The target was a DUF1905 domain-containing protein from Propionibacteriales.

Target sequence: MKFTAELLATGKNTAGFEVPEPVVEALGGGARPKVSVTVNGFTFRTSIARMGGRYLLGVSADRRAEAGVAAGDVLEIDVELDTAPRELDLLHTHRAR

Starting nanobody, numbered sequentially along the chain: QVQLVESGGGPVEAGGSLRLSCAASGRIPSNIVMAWFRQAPGKEREFLSVLDFKYDLTSIADSVKGRFTMSRDPAKITVYLQMNGLKPEDTAVYYCAAPGKSRANRINPPEQYDDWGQGTQVTVSS

Predicted starting complex, target first:
């Protein structure tokens, strides 16, 4: 799922995106979904947290550096639910279904 | 592609307010994003705000945050820029813009926008 948002400074050394409630609902991972996030061509895994009636997706300083983004940038964010048990999917791969 | 027409500019006294409008027509993408920029004489175009029509999500540049607000018409592809507390340094041509069919992940830079309105002049007198 894709949406446009500003990378907000959330504290002195912290930054993140506000995620629209319709995006969180459409993901279908509950109130604290585990997600795979792509921003500026860089993909990482994290969780969306609810705080004060808003959904926030944090981006660590290391991830901001790797993605080449900074607070104040307006970006297209691609978010997907990270639901796969990593080892279980590999063990159950077959064509029957 | 997308045709954009700004309106609502004009002269205004310092401390005053204006509301700019931008109507979009033509081949409008389903996930259209619309932005406001301005260009003062001799300066580069400055990003002001952007609205994602699908999620009704806005971002506003720090330089105008608290004074300018971007919104949309719920029934048509039209965005507004409400400008309050206007100052002489707000004097500029104000542009509405939309990205083309391809856009990069970062959308603040004006070069990411393919479709531009003709601009509307805002002149703030002291």
């Amino acid at each position: 799922m894709k949406f446009t948002a500003e990378l907000l400074a959330t504290g002195k050394n912290t930054a993140g995106f506000e995620v629209p409630e319709p995006v969180v609902e459409a993901l279908g991972g509950g109130a604290r979904p585990k997600v795979s996030v792509t921003v500026n061509g860089f993909t990482f895994r994290t969780s969306i947290a609810r705080m004060g009636g808003r959904y926030l997706l944090g981006v660590s300083a290391d991830r901001r550096a790797e993605a080449g983004v900074a607070a104040g940038d307006v970006l297209e964010i691609d978010v997907e639910l990270d639901t796969a048990p990593r080892e279980l999917d590999l063990l159950h791969t077959h064509r029957a279904r | 592609q997308v045709q954009l027409v700004e309106s609502g500019g004009g002269p205004v006294e310092a401390g005053g307010s204006l509301r700019l409008s931008c109507a979009a027509s033509g081949r409008i993408p389903s996930n259209i994003v619309m932005a406001w920029f301005r260009q003062a004489p001799g300066k580069e175009r400055e990003f002001l705000s952007v609205l994602d029509f699908k999620y009704d999500l806005t971002s506003i540049a720090d330089s105008v945050k608290g004074r300018f607000t971007m919104s949309r018409d719920p029934a048509k592809i039209t965005v507004y820029l409400q400008m309050n507390g206007l100052k002489p340094e707000d004097t500029a041509v104000y542009y509405c813009a939309a990205p083309g069919k391809s856009r990069a992940n970062r959308i603040n830079p004006p070069e990411q926008y393919d479709d531009w309105g003709q601009g509307t002049q805002v002149t703030v007198s002291s």

None of these binders was made or assayed, so every structure and every effect on binding is a prediction.

## Round 1: Y55E+S59A+N105T

In the binder's CDR2, Tyr55 lay against the target's Met1, Phe3 and Val23, and Ser59 hydrogen-bonded to Glu6. In CDR3, Asn105 touched the target's Asn40 and paired backbones with Glu76. Replacing all three was expected to hurt, and the starting design stayed. The variant could not be placed reliably on the target. A charged glutamate would suit that nonpolar patch poorly, but no single mutation could be blamed.

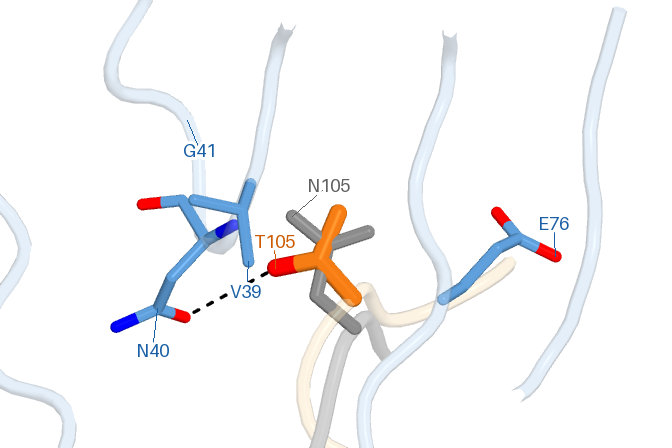
N105T near the target's Asn40 and Glu76, with the old side chain gray, the new one orange and target residues blue. The close-ups each come from a single predicted structure, whose polar contacts are dashed; the discussion ignores those that don't recur across predictions.

## Round 2: D52L+L57V+N105R

The binder's Asp52 hydrogen-bonded to both the side chain and backbone of the target's Thr4, while Leu57 rested on Phe3 and Pro20. Asn105 again started beside the target's Asn40. The variant was expected to be a weaker binder and was dropped. Its binding position was too uncertain to interpret, although a leucine side chain could not have supplied the hydrogen bonds of Asp52.

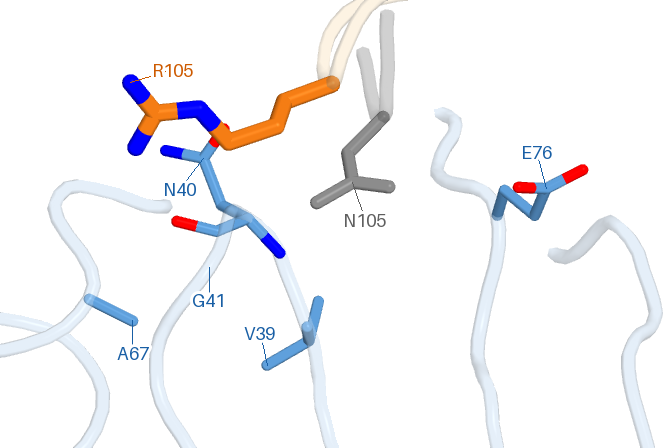
N105R near the target's Asn40 and Glu76, with the variant laid onto the earlier design's pose.

## Round 3: Y55W+S59T+N105G

These mutations replaced the binder's tyrosine over the target's Met1, Phe3 and Val23, the serine bonded to Glu6 and the asparagine beside Asn40. Together they were expected to help, and the variant became the best design so far.

Trp55 kept the tyrosine's contacts, added the target's Pro22 and Ala26, and hydrogen-bonded to the backbone of Lys2. Thr59 traded the Glu6 bond for contact with Val74. Gly105 left Asn40 but still paired with Glu76, an interaction that needs no side chain. The broader ring was a plausible source of the gain, though this round did not isolate it.

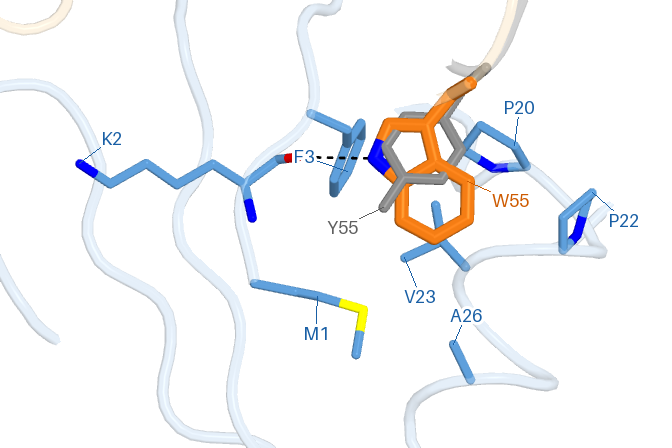
Y55W among the target's Met1, Lys2, Phe3, Pro22, Val23 and Ala26.

## Round 4: W55Y

This mutation alone restored tyrosine where the binder's Trp55 spanned the target's Met1, Phe3, Pro22, Val23 and Ala26 and bonded to Lys2. The reversal was expected to hurt, so tryptophan stayed. Tyr55 retained most of the patch but lost Ala26 and the Lys2 bond. Tryptophan probably fitted better because its indole offers both a wide nonpolar face and an NH that can donate to a backbone carbonyl.

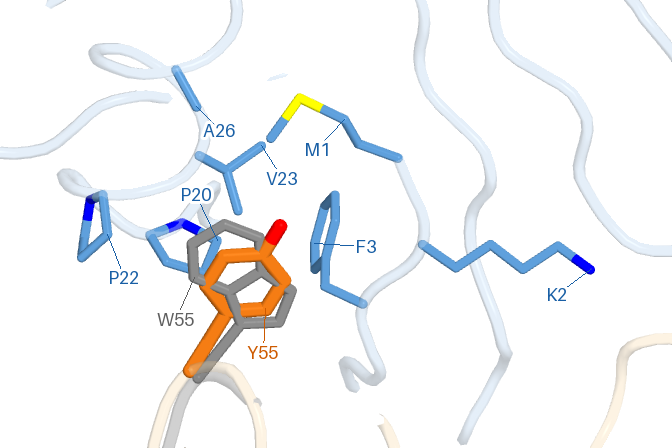
W55Y beside the target's Met1, Lys2, Phe3 and Ala26.

## Round 5: T59S+R103K

The binder's Thr59 touched the target's Val74, and Arg103 in CDR3 formed a salt bridge with Glu76. A weaker binder was expected from this pair, which was discarded. Ser59 kept Val74 and regained the Glu6 bond. Lys103 only grazed Glu76, which took a hydrogen bond from the binder's Ser102 instead. With interactions both gained and lost, the contacts did not settle the cause.

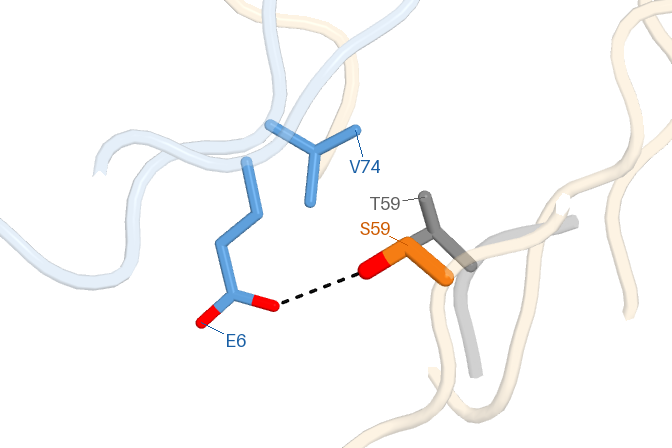
T59S between the target's Glu6 and Val74.

## Round 6: V33A+L57F+G105Y

Val33 in the binder's CDR1 brushed the target's Thr4, Leu57 lay on Phe3 and Pro20, and Gly105 paired with Glu76. The combination was expected to hurt and was not kept.

Ala33 had no lasting contact. Phe57 left the target's Phe3 and lay against Ala5, Glu18 and Pro20, while Tyr105 added Asn40 and Gly41. Meanwhile the binder's Asp52 and Thr59 lost their packing against Thr4 and Val74, respectively. The new contacts may have come at the cost of CDR2's fit.

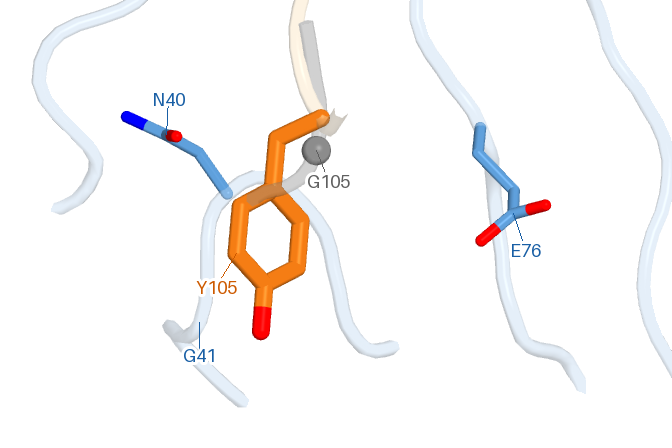
G105Y beside the target's Asn40, Gly41 and Glu76.

## Round 7: I107L

Ile107, in the binder's CDR3, sat against the target's Thr4, Val74 and Leu75 and paired backbones with Val74. Its isomer leucine was expected to give a stronger binder and was carried forward.

Leu107 preserved those interactions and also reached the target's Glu76. The binder's Asn108 gained a hydrogen bond to the Val74 backbone, while Arg106 lost one to Gly68. Leucine branches one carbon farther from the main chain, which probably let it settle better across the target's strands.

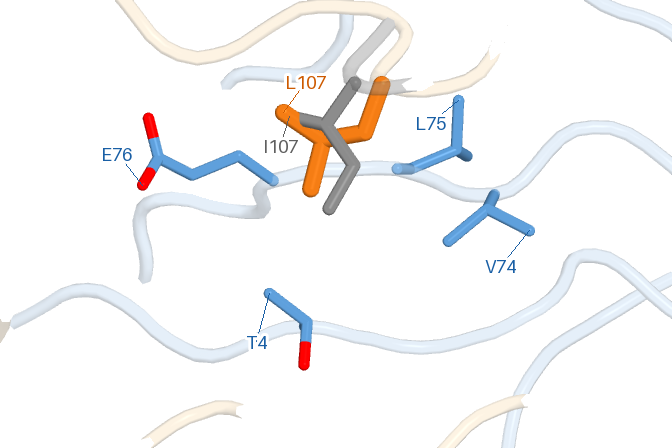
I107L against the target's Thr4, Val74, Leu75 and Glu76.

## Round 8: R106I

The binder's Arg106 leaned on the target's Asp73 and formed a salt bridge with it. Substituting isoleucine was expected to help, and this became the best design so far.

Ile106 nestled among the target's Asn40, Val69 and Asp73. The binder's Asn108 regained a bond to the Gly72 backbone, although Leu107 slipped off Leu75. Surface salt bridges compete with water and restrain a flexible side chain, so a compact hydrophobic group against Val69 may have been worth more than the charge pair.

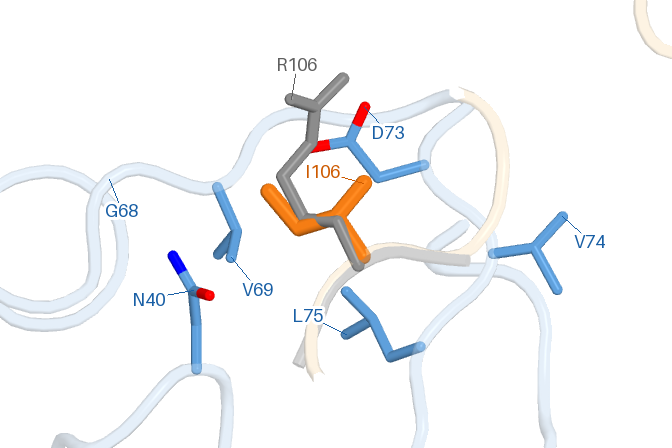
R106I among the target's Asn40, Val69 and Asp73.

## Round 9: A104G+P109R

In the binder's CDR3, Ala104 skimmed the target's Glu76, and Pro109 had no consistent partner. The double mutant was expected to be a stronger binder, and both mutations were retained.

The Gly104 backbone hydrogen-bonded to the target's Glu76, while Arg109 only brushed Gly68 and Asp73. The binder's Leu107 recovered contact with Leu75, and Asn108 exchanged its Gly72 bond for one to Asp73. Both mutations loosen the backbone and may have let the loop seat better, but their contributions could not be separated.

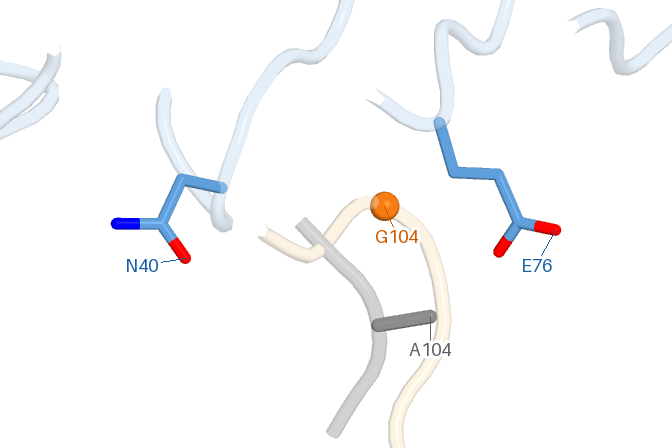
A104G near the target's Asn40 and Glu76, with the old binder laid onto the new pose.

## Round 10: R103E

The binder's Arg103 now touched the target's Lys2 as well as bridging to Glu76. Reversing its charge was expected to make little difference, and arginine stayed. Glu103 lost both partners and had only a glancing contact with the target's Gly41. The salt bridge therefore seemed dispensable, which also made its loss a doubtful explanation for round 5.

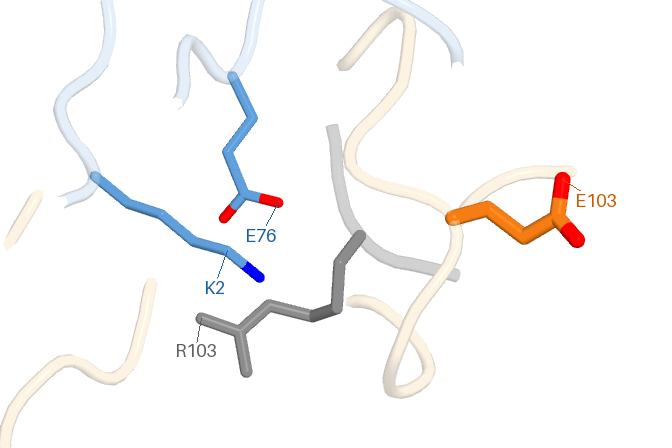
R103E near the target's Lys2 and Glu76.

## Round 11: T59V+L107G

The binder's Thr59 rested on the target's Val74, and Leu107 covered Thr4, Val74, Leu75 and Glu76. This pair was expected to hurt badly and was rejected.

Val59 kept Val74 and added the target's Ala5 and Glu6. Gly107 retained only its backbone bond to Val74, and the binder's Gly104 and Gly105 both lost their bonds to Glu76. Removing the leucine was the likelier cause, since it appeared to brace the loop against the strand, though the mutations were not tried separately.

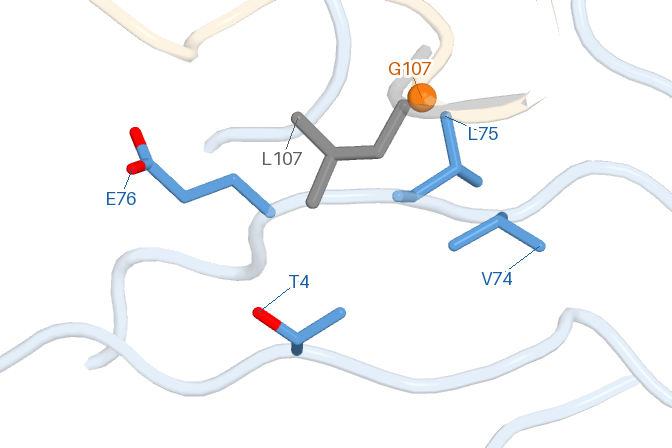
L107G beside the target's Thr4, Val74, Leu75 and Glu76.

## Round 12: T59S

This time the binder's Thr59, still against the target's Val74, was changed alone. Serine was expected to neither help nor hurt, and threonine remained. Ser59 held the same contact, so the methyl group apparently added little. That pointed tentatively to R103K in round 5, although the surrounding design had changed since then.

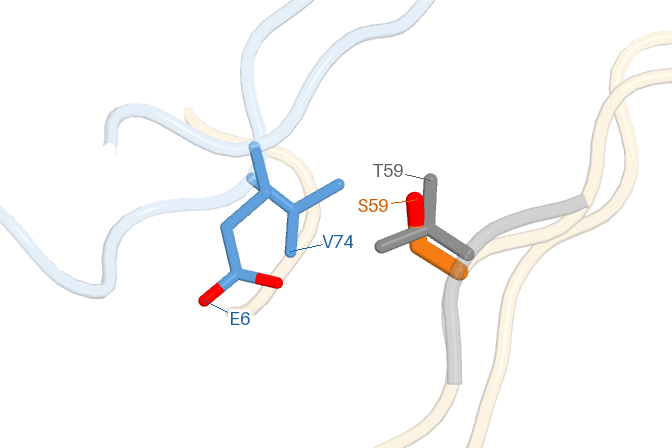
T59S near the target's Glu6 and Val74.

## Round 13: G105R

The binder's Gly105 met the target only through its backbone bond with Glu76. With arginine there, binding was expected to stay about the same, and the mutation was not adopted.

Arg105 kept that bond and touched the target's Asn40, and the binder's Arg109 formed a salt bridge with Asp73. However, Gly104 lost its Glu76 bond, and Leu107 drew away from Leu75 and Glu76. Gains and losses may have cancelled at a position that mainly contributed its backbone.

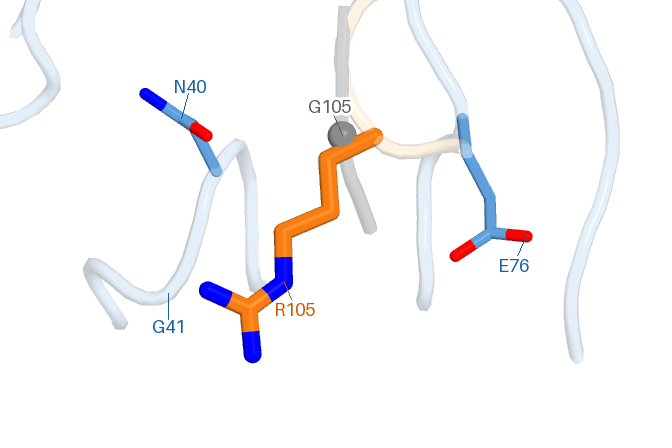
G105R beside the target's Asn40, Gly41 and Glu76.

## Round 14: G104S

Gly104 of the binder hydrogen-bonded through its backbone to the target's Glu76. No clear change in binding was expected from serine, so glycine was kept. Ser104 paired backbones with the target's Asn40 instead, suggesting that one hydrogen bond could stand in for the other.

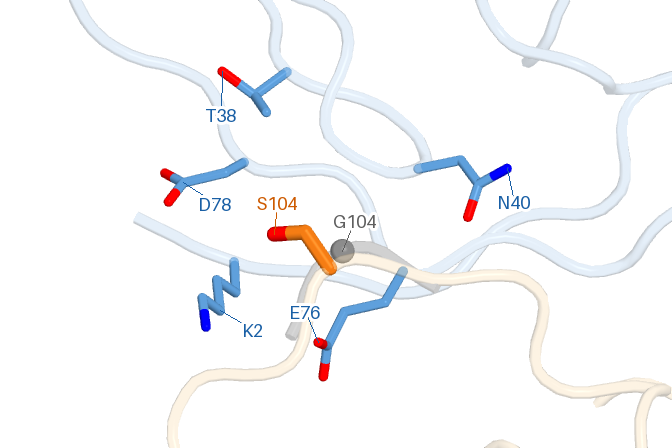
G104S near the target's Asn40, Glu76 and Asp78.

## Round 15: G104E

The same binder glycine, bonded to the target's Glu76, was next changed to glutamate. This was expected to hurt and was dropped. Glu104 paired with the target's Asn40 just as serine had, but the binder's Asn108 lost its bond to Asp73. Since serine was tolerated, the likely trouble was a longer, negatively charged side chain near the target's acidic Glu76 and Asp78.

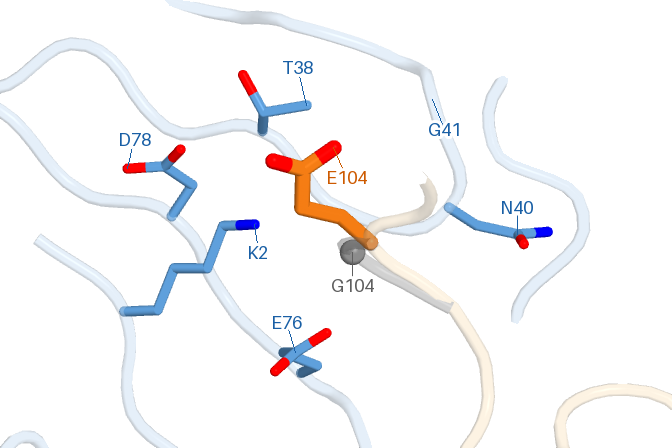
G104E near the target's Asn40, Glu76 and Asp78.

## Round 16: S102D

The binder's Ser102 lay at the fringe of the interface, just within reach of the target's Glu76. Aspartate was expected to leave binding much as it was, and serine stayed. Asp102 made no persistent contact, and the binder's Gly104 lost its Glu76 bond. The added charge was probably too far from the target to matter.

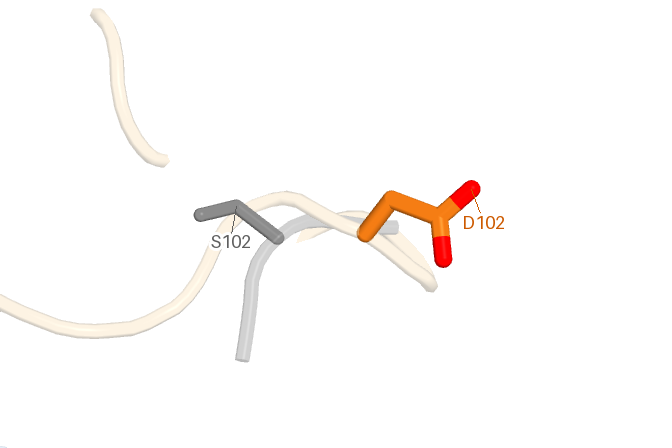
S102D, with no target residue close enough to be drawn.

## Round 17: V50E+W55Y+L57S

In the binder's CDR2, Val50 grazed the target's Val74, Leu57 touched Pro20, and Trp55 covered Met1, Phe3, Pro22 and Val23 while bonding to Lys2. The triple mutant was expected to be a far weaker binder and was discarded.

The nanobody shifted on the target. Its Tyr55 now met Ala31, Arg50 and the target's own Tyr55, and Glu50 bonded to the backbone of the target's Gly52. Ser57 lost contact, and the binder's Gly104 and Gly105 parted from Glu76. W55Y alone had not displaced the binder in round 4, so the two polar replacements probably contributed.

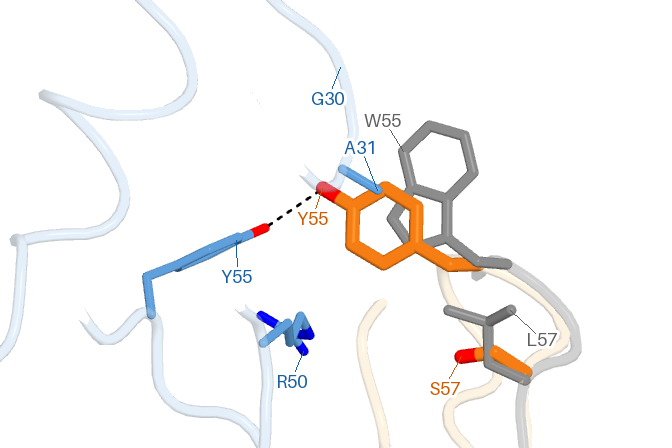
W55Y and L57S near the target's Ala31, Arg50 and Tyr55, with the old binder laid onto the new pose.

## Round 18: R103Y

This mutation again replaced the binder's Arg103, which touched the target's Lys2 and bridged to Glu76. Tyrosine was expected to bind about equally well and was not carried forward. Its ring lay against Glu76 without a charge pair. As with glutamate in round 10, the position seemed to need no positive charge.

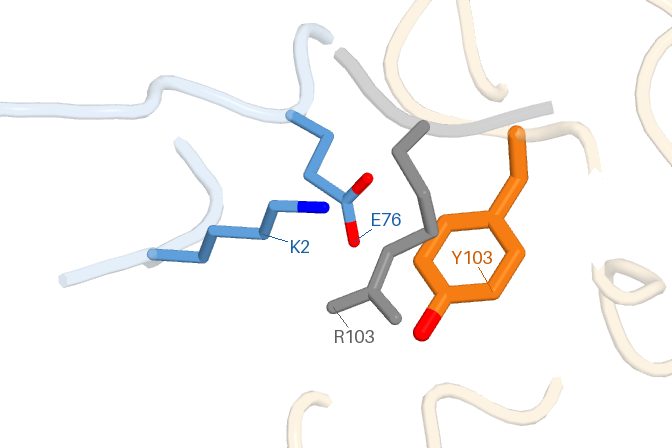
R103Y beside the target's Lys2 and Glu76.

## Round 19: T59S+R103P+N108L

The binder's Thr59 touched the target's Val74, and Arg103 engaged Lys2 and Glu76. Asn108 lay against Asp73 and Val74, hydrogen-bonding to the former and to the backbone of the latter. Changing all three was expected to hurt severely, and none was kept.

Ser59 held its contact, and Pro103 only skimmed the arginine's partners. Leu108 stayed in place but lost the hydrogen bonds. Because T59S alone had been neutral, suspicion fell on those missing bonds, on proline constraining the loop, or on both.

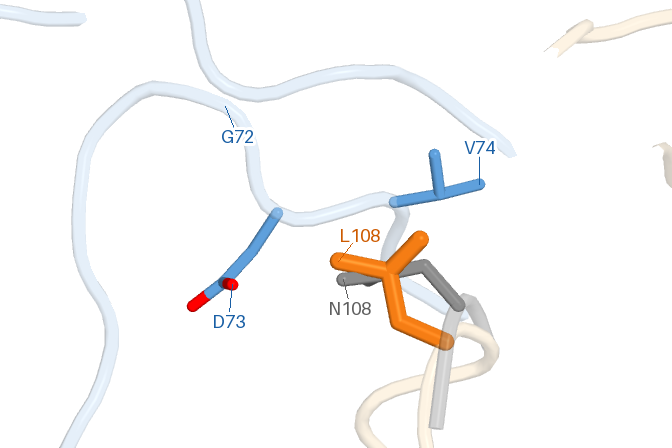
N108L beside the target's Gly72, Asp73 and Val74.

## What the predictions favored

The best design overall came from round 9 and carried Y55W+S59T+A104G+N105G+R106I+I107L+P109R. It was expected to be a far stronger binder than the starting nanobody, and its interface was modelled with confidence.

Final sequence: QVQLVESGGGPVEAGGSLRLSCAASGRIPSNIVMAWFRQAPGKEREFLSVLDFKWDLTTIADSVKGRFTMSRDPAKITVYLQMNGLKPEDTAVYYCAAPGKSRGGILNRPEQYDDWGQGTQVTVSS

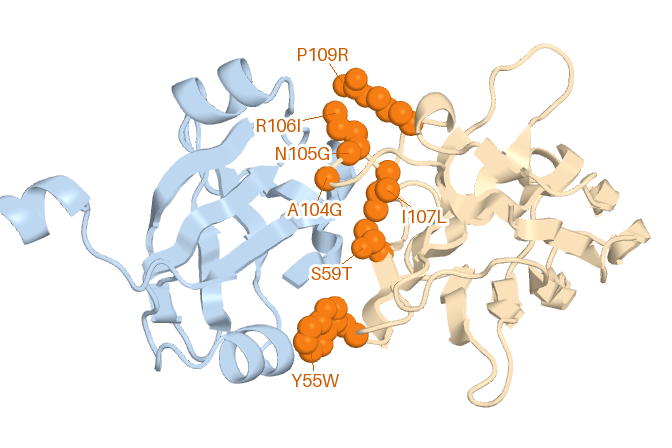
The final complex, with the target pale blue, the binder pale orange and the side chains that differ from the start as orange spheres.

The predictions favored two main points of attachment. In CDR2, tryptophan at position 55 covered the target's Met1, Phe3, Pro22 and Val23 and bonded to the Lys2 backbone, flanked by Asp52 on Thr4 and Leu57 on Pro20. CDR3 ran along the target's strand from Asp73 to Glu76, held by backbone bonds from positions 105 and 107. There the models preferred isoleucine at 106 against Val69 and leucine at 107 across Thr4 and Val74. Asparagine's hydrogen bonds at 108 also seemed worth keeping, though they were never tested alone.

Binder positions 59, 102, 103 and 105 tolerated some substitution, and salt bridges appeared to matter less than close nonpolar fit. Position 104 suited glycine or serine. The predictions argued against glutamate at 104 and tyrosine at 55 and, on evidence from combined mutations only, against stripping the side chain from 107, putting proline at 103 or leucine at 108, or making CDR2's nonpolar residues polar.